# A minibinder for a Marinomonas DUF4402 domain-containing protein

Target sequence: MNMPYLKSIFCATLLSSIAEVKGEIIELSPLTFGSVVIAENNTQEHVTLTYAGNVIRSNGIYIVTPPTVGQFLLTNYPSNQQVFISGRSIQARSNSDIYSVDQFTLTDVDVPSVLTTDNSGSATLFVGGTLETSGSGVNSYVNTQYRISYQISVNY

Starting binder: STAEFDPDFTPLDLKNLGITKADFEEEIARFKREVAKLEDPTEDELVELGIQVMLSDKENPAIAELSDKASDEDLEMLAKMMVEELQ

Co-folded model of the target and the binder:
Amino acid sequence: MNMPYLKSIFCATLLSSIAEVKGEIIELSPLTFGSVVIAENNTQEHVTLTYAGNVIRSNGIYIVTPPTVGQFLLTNYPSNQQVFISGRSIQARSNSDIYSVDQFTLTDVDVPSVLTTDNSGSATLFVGGTLETSGSGVNSYVNTQYRISYQISVNY
Amino acid sequence: STAEFDPDFTPLDLKNLGITKADFEEEIARFKREVAKLEDPTEDELVELGIQVMLSDKENPAIAELSDKASDEDLEMLAKMMVEELQ
Repeated sequence: MNMPYLKSIFCATLLSSIAEVKGEIIELSPLTFGSVVIAENNTQEHVTLTYAGNVIRSNGIYIVTPPTVGQFLLTNYPSNQQVFISGRSIQARSNSDIYSVDQFTLTDVDVPSVLTTDNSGSATLFVGGTLETSGSGVNSYVNTQYRISYQISVNY
Repeated sequence: STAEFDPDFTPLDLKNLGITKADFEEEIARFKREVAKLEDPTEDELVELGIQVMLSDKENPAIAELSDKASDEDLEMLAKMMVEELQ
């Protein structure tokens, strides 16, 4: 009697693996809010940078150095593929090495909702946002550099 | 895919200089009157004028104290802001 289960074992060992390719988000230029003068903070003040590059400010903030959009390369996605973009702030931070001061919030990460990748599976993403003051009226901001973490997600 | 990024920026808070928005708006108005006396000033000349307008104000006690409270960098930043208000 033949041993047919032995030949089945050898057939089952020829498995091809398909490497999962995940698209990447590569920062080309950072989102910045430049430098600003906080003239008052009795109510919440803001600076908005749209992903198209338009700047809007409330009356309590003056802009000295203009904000710049973040520029990102989406790469290693399927070619000619619609991809859906979302953004959110993760954490507002002050420079903790100085002292405890008032905080900023990045409340809107401004992105297009959808992009279509090119023939190479790539697209350019521009990112804006809205930077808000606390509105506390009693605390101040330190004249130092601040950083605010945010997240970009790309799904298809 | 998901990735995290850190934008940065630098604020100058007038509260730290002991001046109000109204104080600074009066300095902007003084600056605009002085600019009107000039013929074809350069941007550098406008910034220097903005600094001199603030440092020469003896009528407002909060502004008069700026020479003791504000760094040269702070004064330059405020003057650049006043120049932006011309445009």

The site on this DUF4402 domain-containing protein consists largely of β-strands. Binder strand 1 pairs with the target strand around Y150 to V154. Binder strand 2 runs along target F33 to I38 and Y146, ending beside the target loop around S140. Binder helices 1 and 4 cover a neighbouring patch around target Y62.

All structures and binding outcomes described here come from computation, not measurement. Each mutant is made from, and compared with, the current lead, meaning the best design so far. A replacement is carried forward only if its mutant becomes the lead.

## The end of strand 2 and the middle of helix 4

Binder D13 rests against target I38, S140 and Y141 and hydrogen-bonds to the Y141 backbone. What does D13I do?

Prediction: Computed binding goes down sharply, and the mutant cannot be placed reliably on the target. Isoleucine's side chain cannot accept a hydrogen bond, so the loss of a polar anchor is a likely cause.

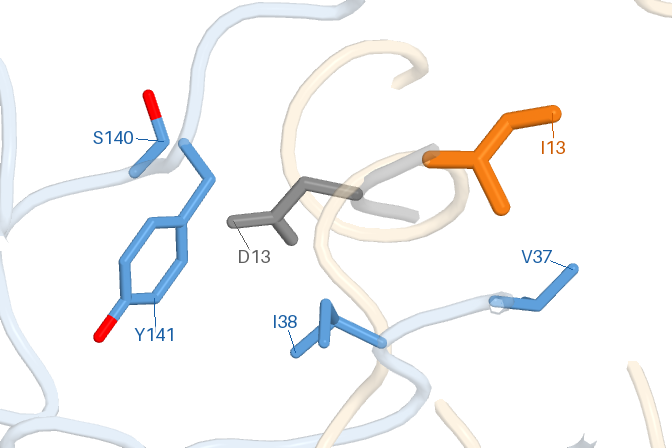
D13I, overlaid on the earlier design's pose near target I38, S140 and Y141, with the old side chain gray, the new one orange and target residues blue. Only one of the repeated predictions is pictured each time, with dashes for its possible hydrogen bonds; some don't hold up in repeat predictions, and the text doesn't count them.

In helix 4, binder L78 touches target V37. How does L78M fare?

Prediction: The mutant is predicted to bind about as well as the lead. Methionine finds no consistent partner on the target, which suggests that the leucine contact contributes little.

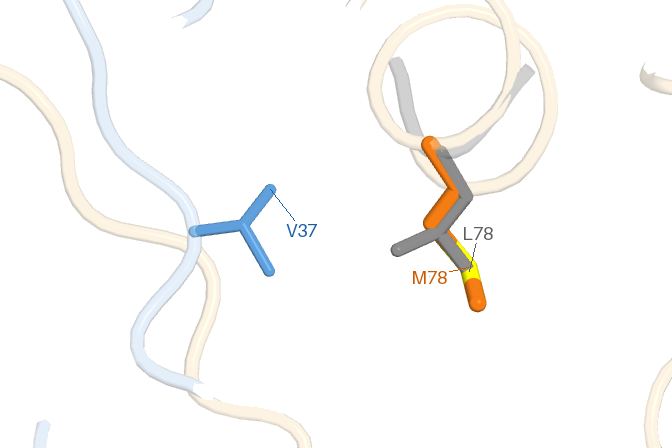
L78M beside target V37.

What if D13F puts an aromatic ring where the binder's aspartate meets target I38, S140 and Y141?

Prediction: This mutant is expected to be a far weaker binder, and no dependable bound arrangement emerges. The ring cannot reproduce the bond to the target backbone and may also be too bulky.

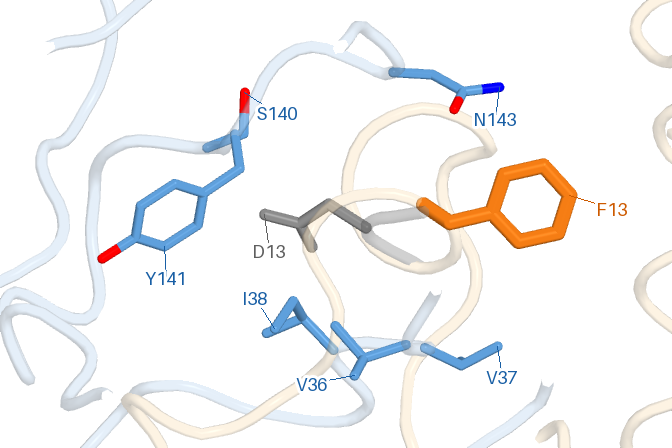
D13F, overlaid on the earlier design's pose near target I38, S140, Y141 and N143.

## Strand 1 and the loop after strand 2

Binder F5 lies among target I25, E27, F72, Y150 and I152, pairing its backbone with Y150. What follows from adding a hydroxyl with F5Y?

Prediction: Computed binding hardly moves. Tyrosine loses target I25 but keeps the other neighbours and the backbone pairing, so the site appears to accept either ring.

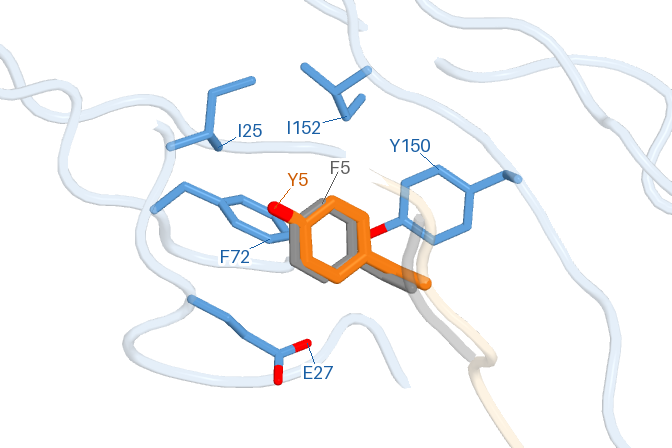
F5Y among target I25, E27, F72, Y150 and I152.

Binder T2 contacts target Q151 and hydrogen-bonds to target S153. How does T2R compare?

Prediction: The replacement is expected neither to help nor to hurt. Arginine lies against both residues without the hydrogen bond, which may be dispensable or offset by contact from the longer chain.

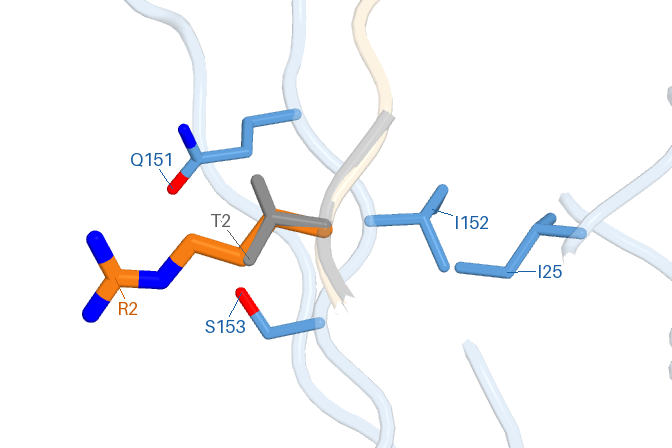
T2R beside target Q151 and S153.

Binder K15 reaches along target V138, N139 and S140 and hydrogen-bonds to the backbone of target G137. What is the effect of K15H?

Prediction: Predicted binding stays about level. Histidine trades those contacts for a hydrogen bond to target S140, while binder D6 loses its bond to target S149. The gains and losses may roughly cancel, and the starting design remains the current lead.

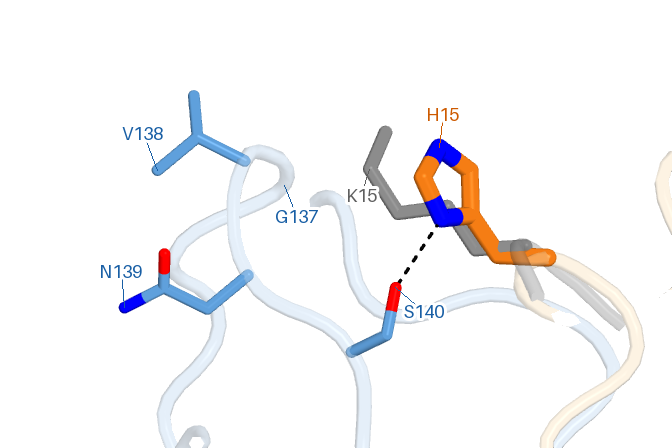
K15H along target G137, V138, N139 and S140.

## The end of helix 4 and the length of strand 2

Binder E84, in helix 4, only grazes target I63. What happens with E84N?

Prediction: The mutant is predicted to bind more tightly and becomes the current lead. N84 hydrogen-bonds to the backbone of target I63 and V64. An amide can both donate and accept hydrogen bonds, which probably suits this stretch of strand.

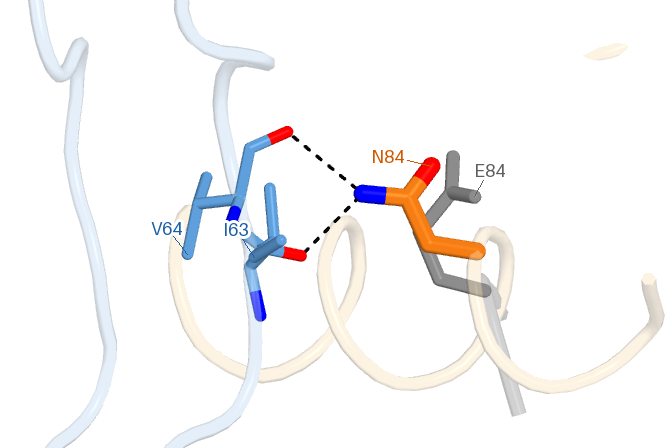
E84N beside target I63 and V64.

Binder T10 pairs through its backbone with target G34 and V36. Where does T10H leave binding?

Prediction: Computed binding goes down. Histidine touches target Q145, but the backbone pairing disappears, as do some contacts made by binder T2, F5 and P7. Threonine favors an extended backbone and may help keep the strand aligned.

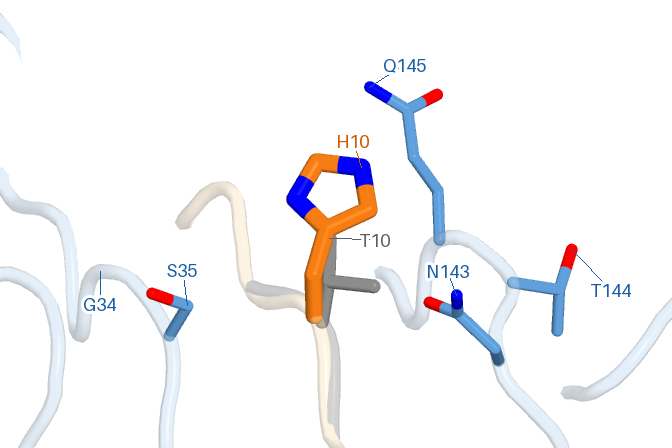
T10H near target G34, S35 and Q145.

With N84 in place, binder D13 still meets target I38, S140 and Y141. What does D13F do in this background?

Prediction: The mutant is predicted to bind much more weakly. The ring contacts target N139 and Y141 without bonding to the backbone, and binder L14 loses its pairing with target I38. New contacts from helix 1 to target Y62 and R57 apparently cannot compensate.

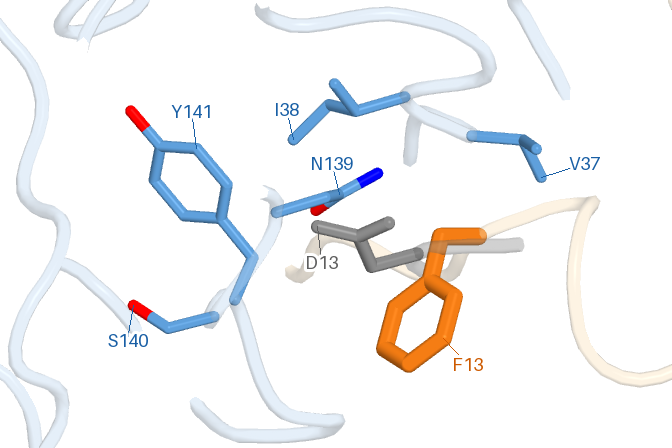
D13F near target I38, N139, S140 and Y141.

Binder D8 pairs with the backbone of target F33, hydrogen-bonds to target Q145 and touches target R147. What comes of D8H?

Prediction: Expected binding is much the same. Histidine stays against target Q145 and R147, although the hydrogen bonds are gone. The contacts do not explain why that loss costs so little.

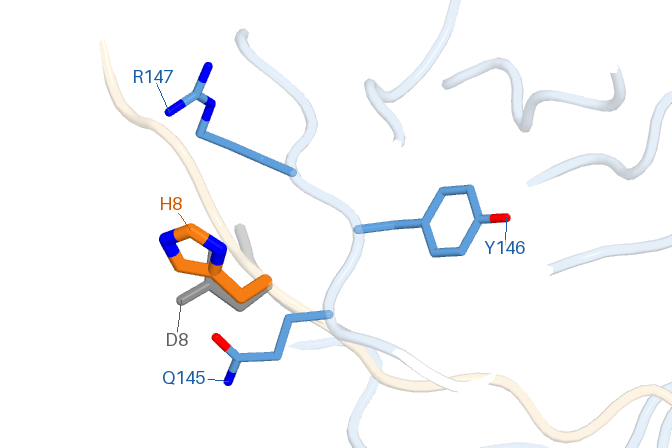
D8H beside target Q145, Y146 and R147.

Binder P11 nestles against target I38, F104 and Y146. How does P11T perform?

Prediction: Computed binding is essentially unchanged. Threonine keeps these neighbours, adds target V36 and Y141, and pairs with the backbone of target T144, while binder T2 loses its bond to target S153. Giving up proline's rigidity may offset the added contacts.

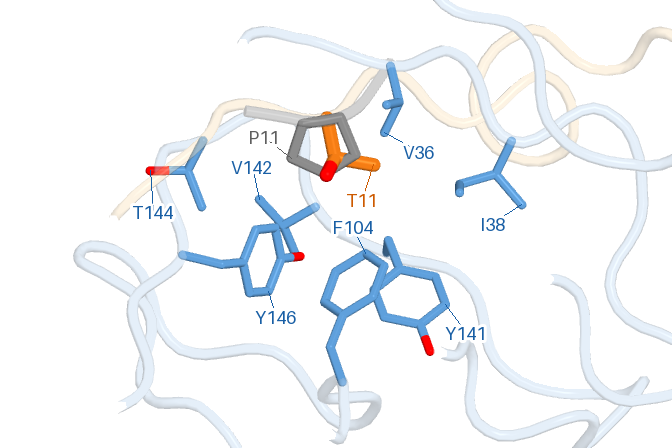
P11T among target V36, I38, F104, Y141, T144 and Y146.

## Both strands and the helical face

The ring of binder F5 still sits among target I25, E27, F72, Y150 and I152. What does the smaller, more polar ring of F5H do?

Prediction: This mutant is expected to bind comparably to the lead. Histidine loses target I25 and I152, retains the backbone pairing and hydrogen-bonds to target E27. That polar contact may make up for reduced hydrophobic packing.

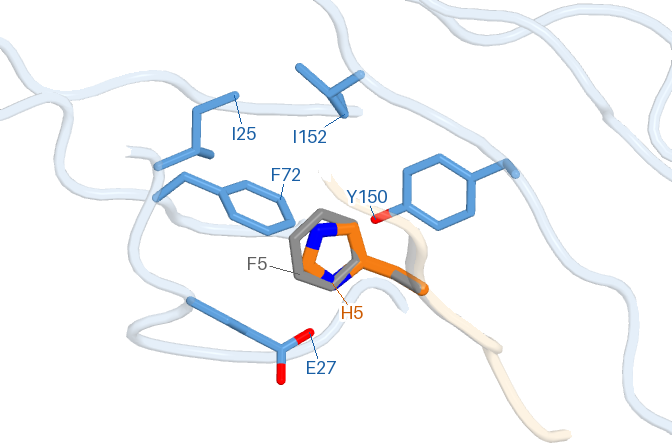
F5H among target I25, E27, F72, Y150 and I152.

Binder N84 hydrogen-bonds to the backbone of target I63 and V64. What results from N84D, which changes the charge at nearly constant size?

Prediction: The replacement is expected to hurt. Aspartate merely brushes target I63, and binder N16 also loses its bonds to target S140 and Y141. Both acidic residues rank below asparagine here, suggesting that the amide's hydrogen-bond donor matters more than length alone.

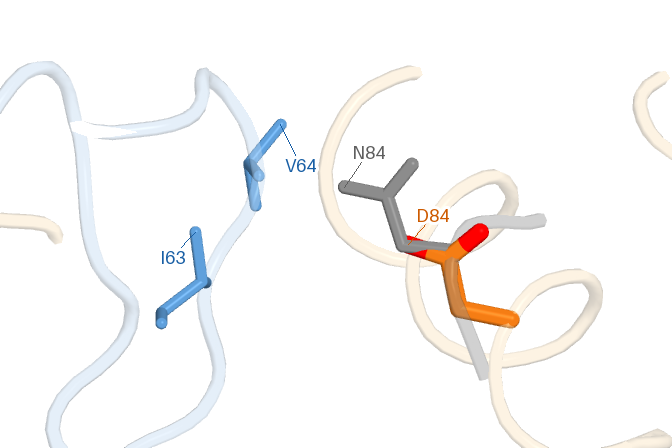
N84D beside target I63 and V64.

Binder F9 sits against target F33, F104, L131 and Y146, pairing its backbone with Y146. How does the smaller side chain of F9V fare?

Prediction: Computed binding goes up, and V9 joins N84 in the current lead. Valine keeps the backbone pairing and its contacts with target F33, F104 and L131, and exchanges packing against target Y146 for V36. Its compact shape and preference for strands may let it settle more easily into this hydrophobic site.

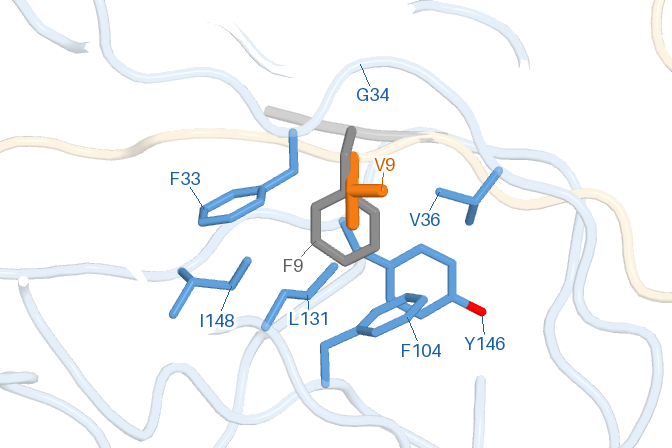
F9V among target F33, V36, F104, L131 and Y146.

Further along the strand, binder D13 retains its contacts with target I38, S140 and Y141. What does valine do there, in D13V?

Prediction: A far weaker binder is expected. Valine makes no lasting contact with the target, and binder S1, E4 and P11 lose contacts too. Like isoleucine and phenylalanine, it has no side-chain group to bond with the backbone of target Y141, the likely common fault.

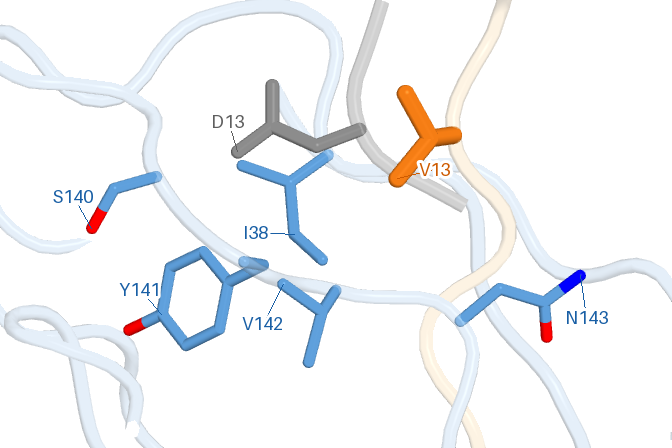
D13V near target I38, S140, Y141 and N143.

In helix 4, binder M81 leans on target V37 and Y62. What happens when M81A trims it to a methyl group?

Prediction: The mutant is predicted to bind more tightly and becomes the current lead. Alanine only skims target V37, Y62, I63 and V64, while binder F24 gains contact with target Y62. Less bulk may let the helices sit more comfortably, although the F24 contact also appears in much lower-ranked mutants and does not explain the result alone.

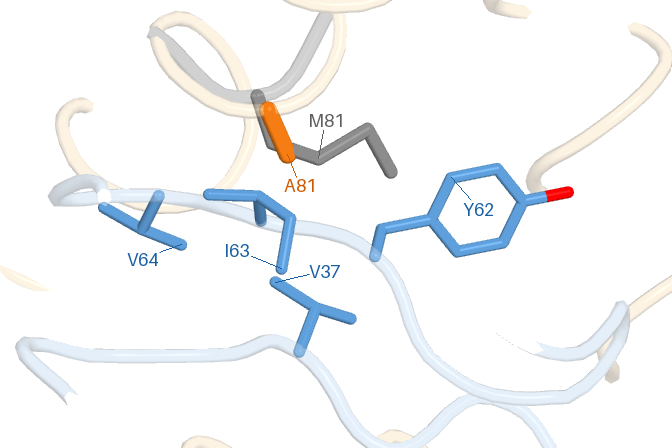
M81A near target V37, Y62, I63 and V64.

## The whole interface

The best design of the series combines E84N, F9V and M81A. It is predicted to bind much more tightly than the start, and its interface is modelled with confidence.

Final binder: STAEFDPDVTPLDLKNLGITKADFEEEIARFKREVAKLEDPTEDELVELGIQVMLSDKENPAIAELSDKASDEDLEMLAKAMVNELQ

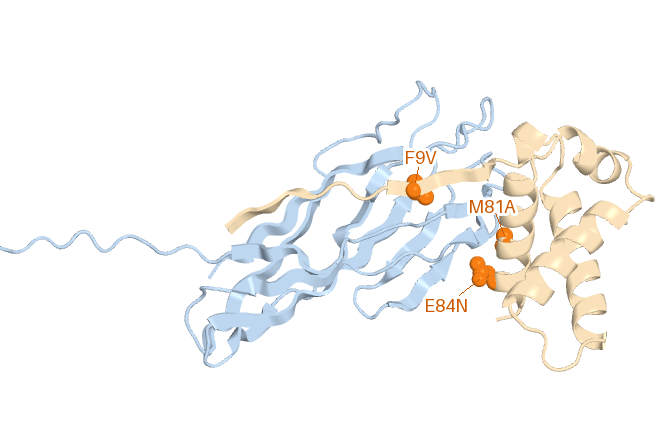
The final complex, with the target pale blue, the binder pale orange and the side chains changed by F9V, M81A and E84N as orange spheres.

The predictions favor a binder whose two strands pair with the target backbone and present hydrophobic side chains to it. At binder position 9, valine is preferred to phenylalanine against target F33, V36, F104 and L131. At position 10, threonine preserves pairing that histidine disrupts. Position 5 accepts phenylalanine, tyrosine or histidine, and positions 2, 8, 11, 15 and 78 each tolerate the replacement tried.

They also favor polar side chains that reach the target backbone: binder D13 for target Y141, and binder N84 for target I63 and V64. At binder position 81, facing target V37 and Y62, small alanine is preferred to methionine. The choices to avoid, by these predictions, are an acidic side chain at binder position 84, histidine at 10 and, above all, a hydrophobic replacement for D13.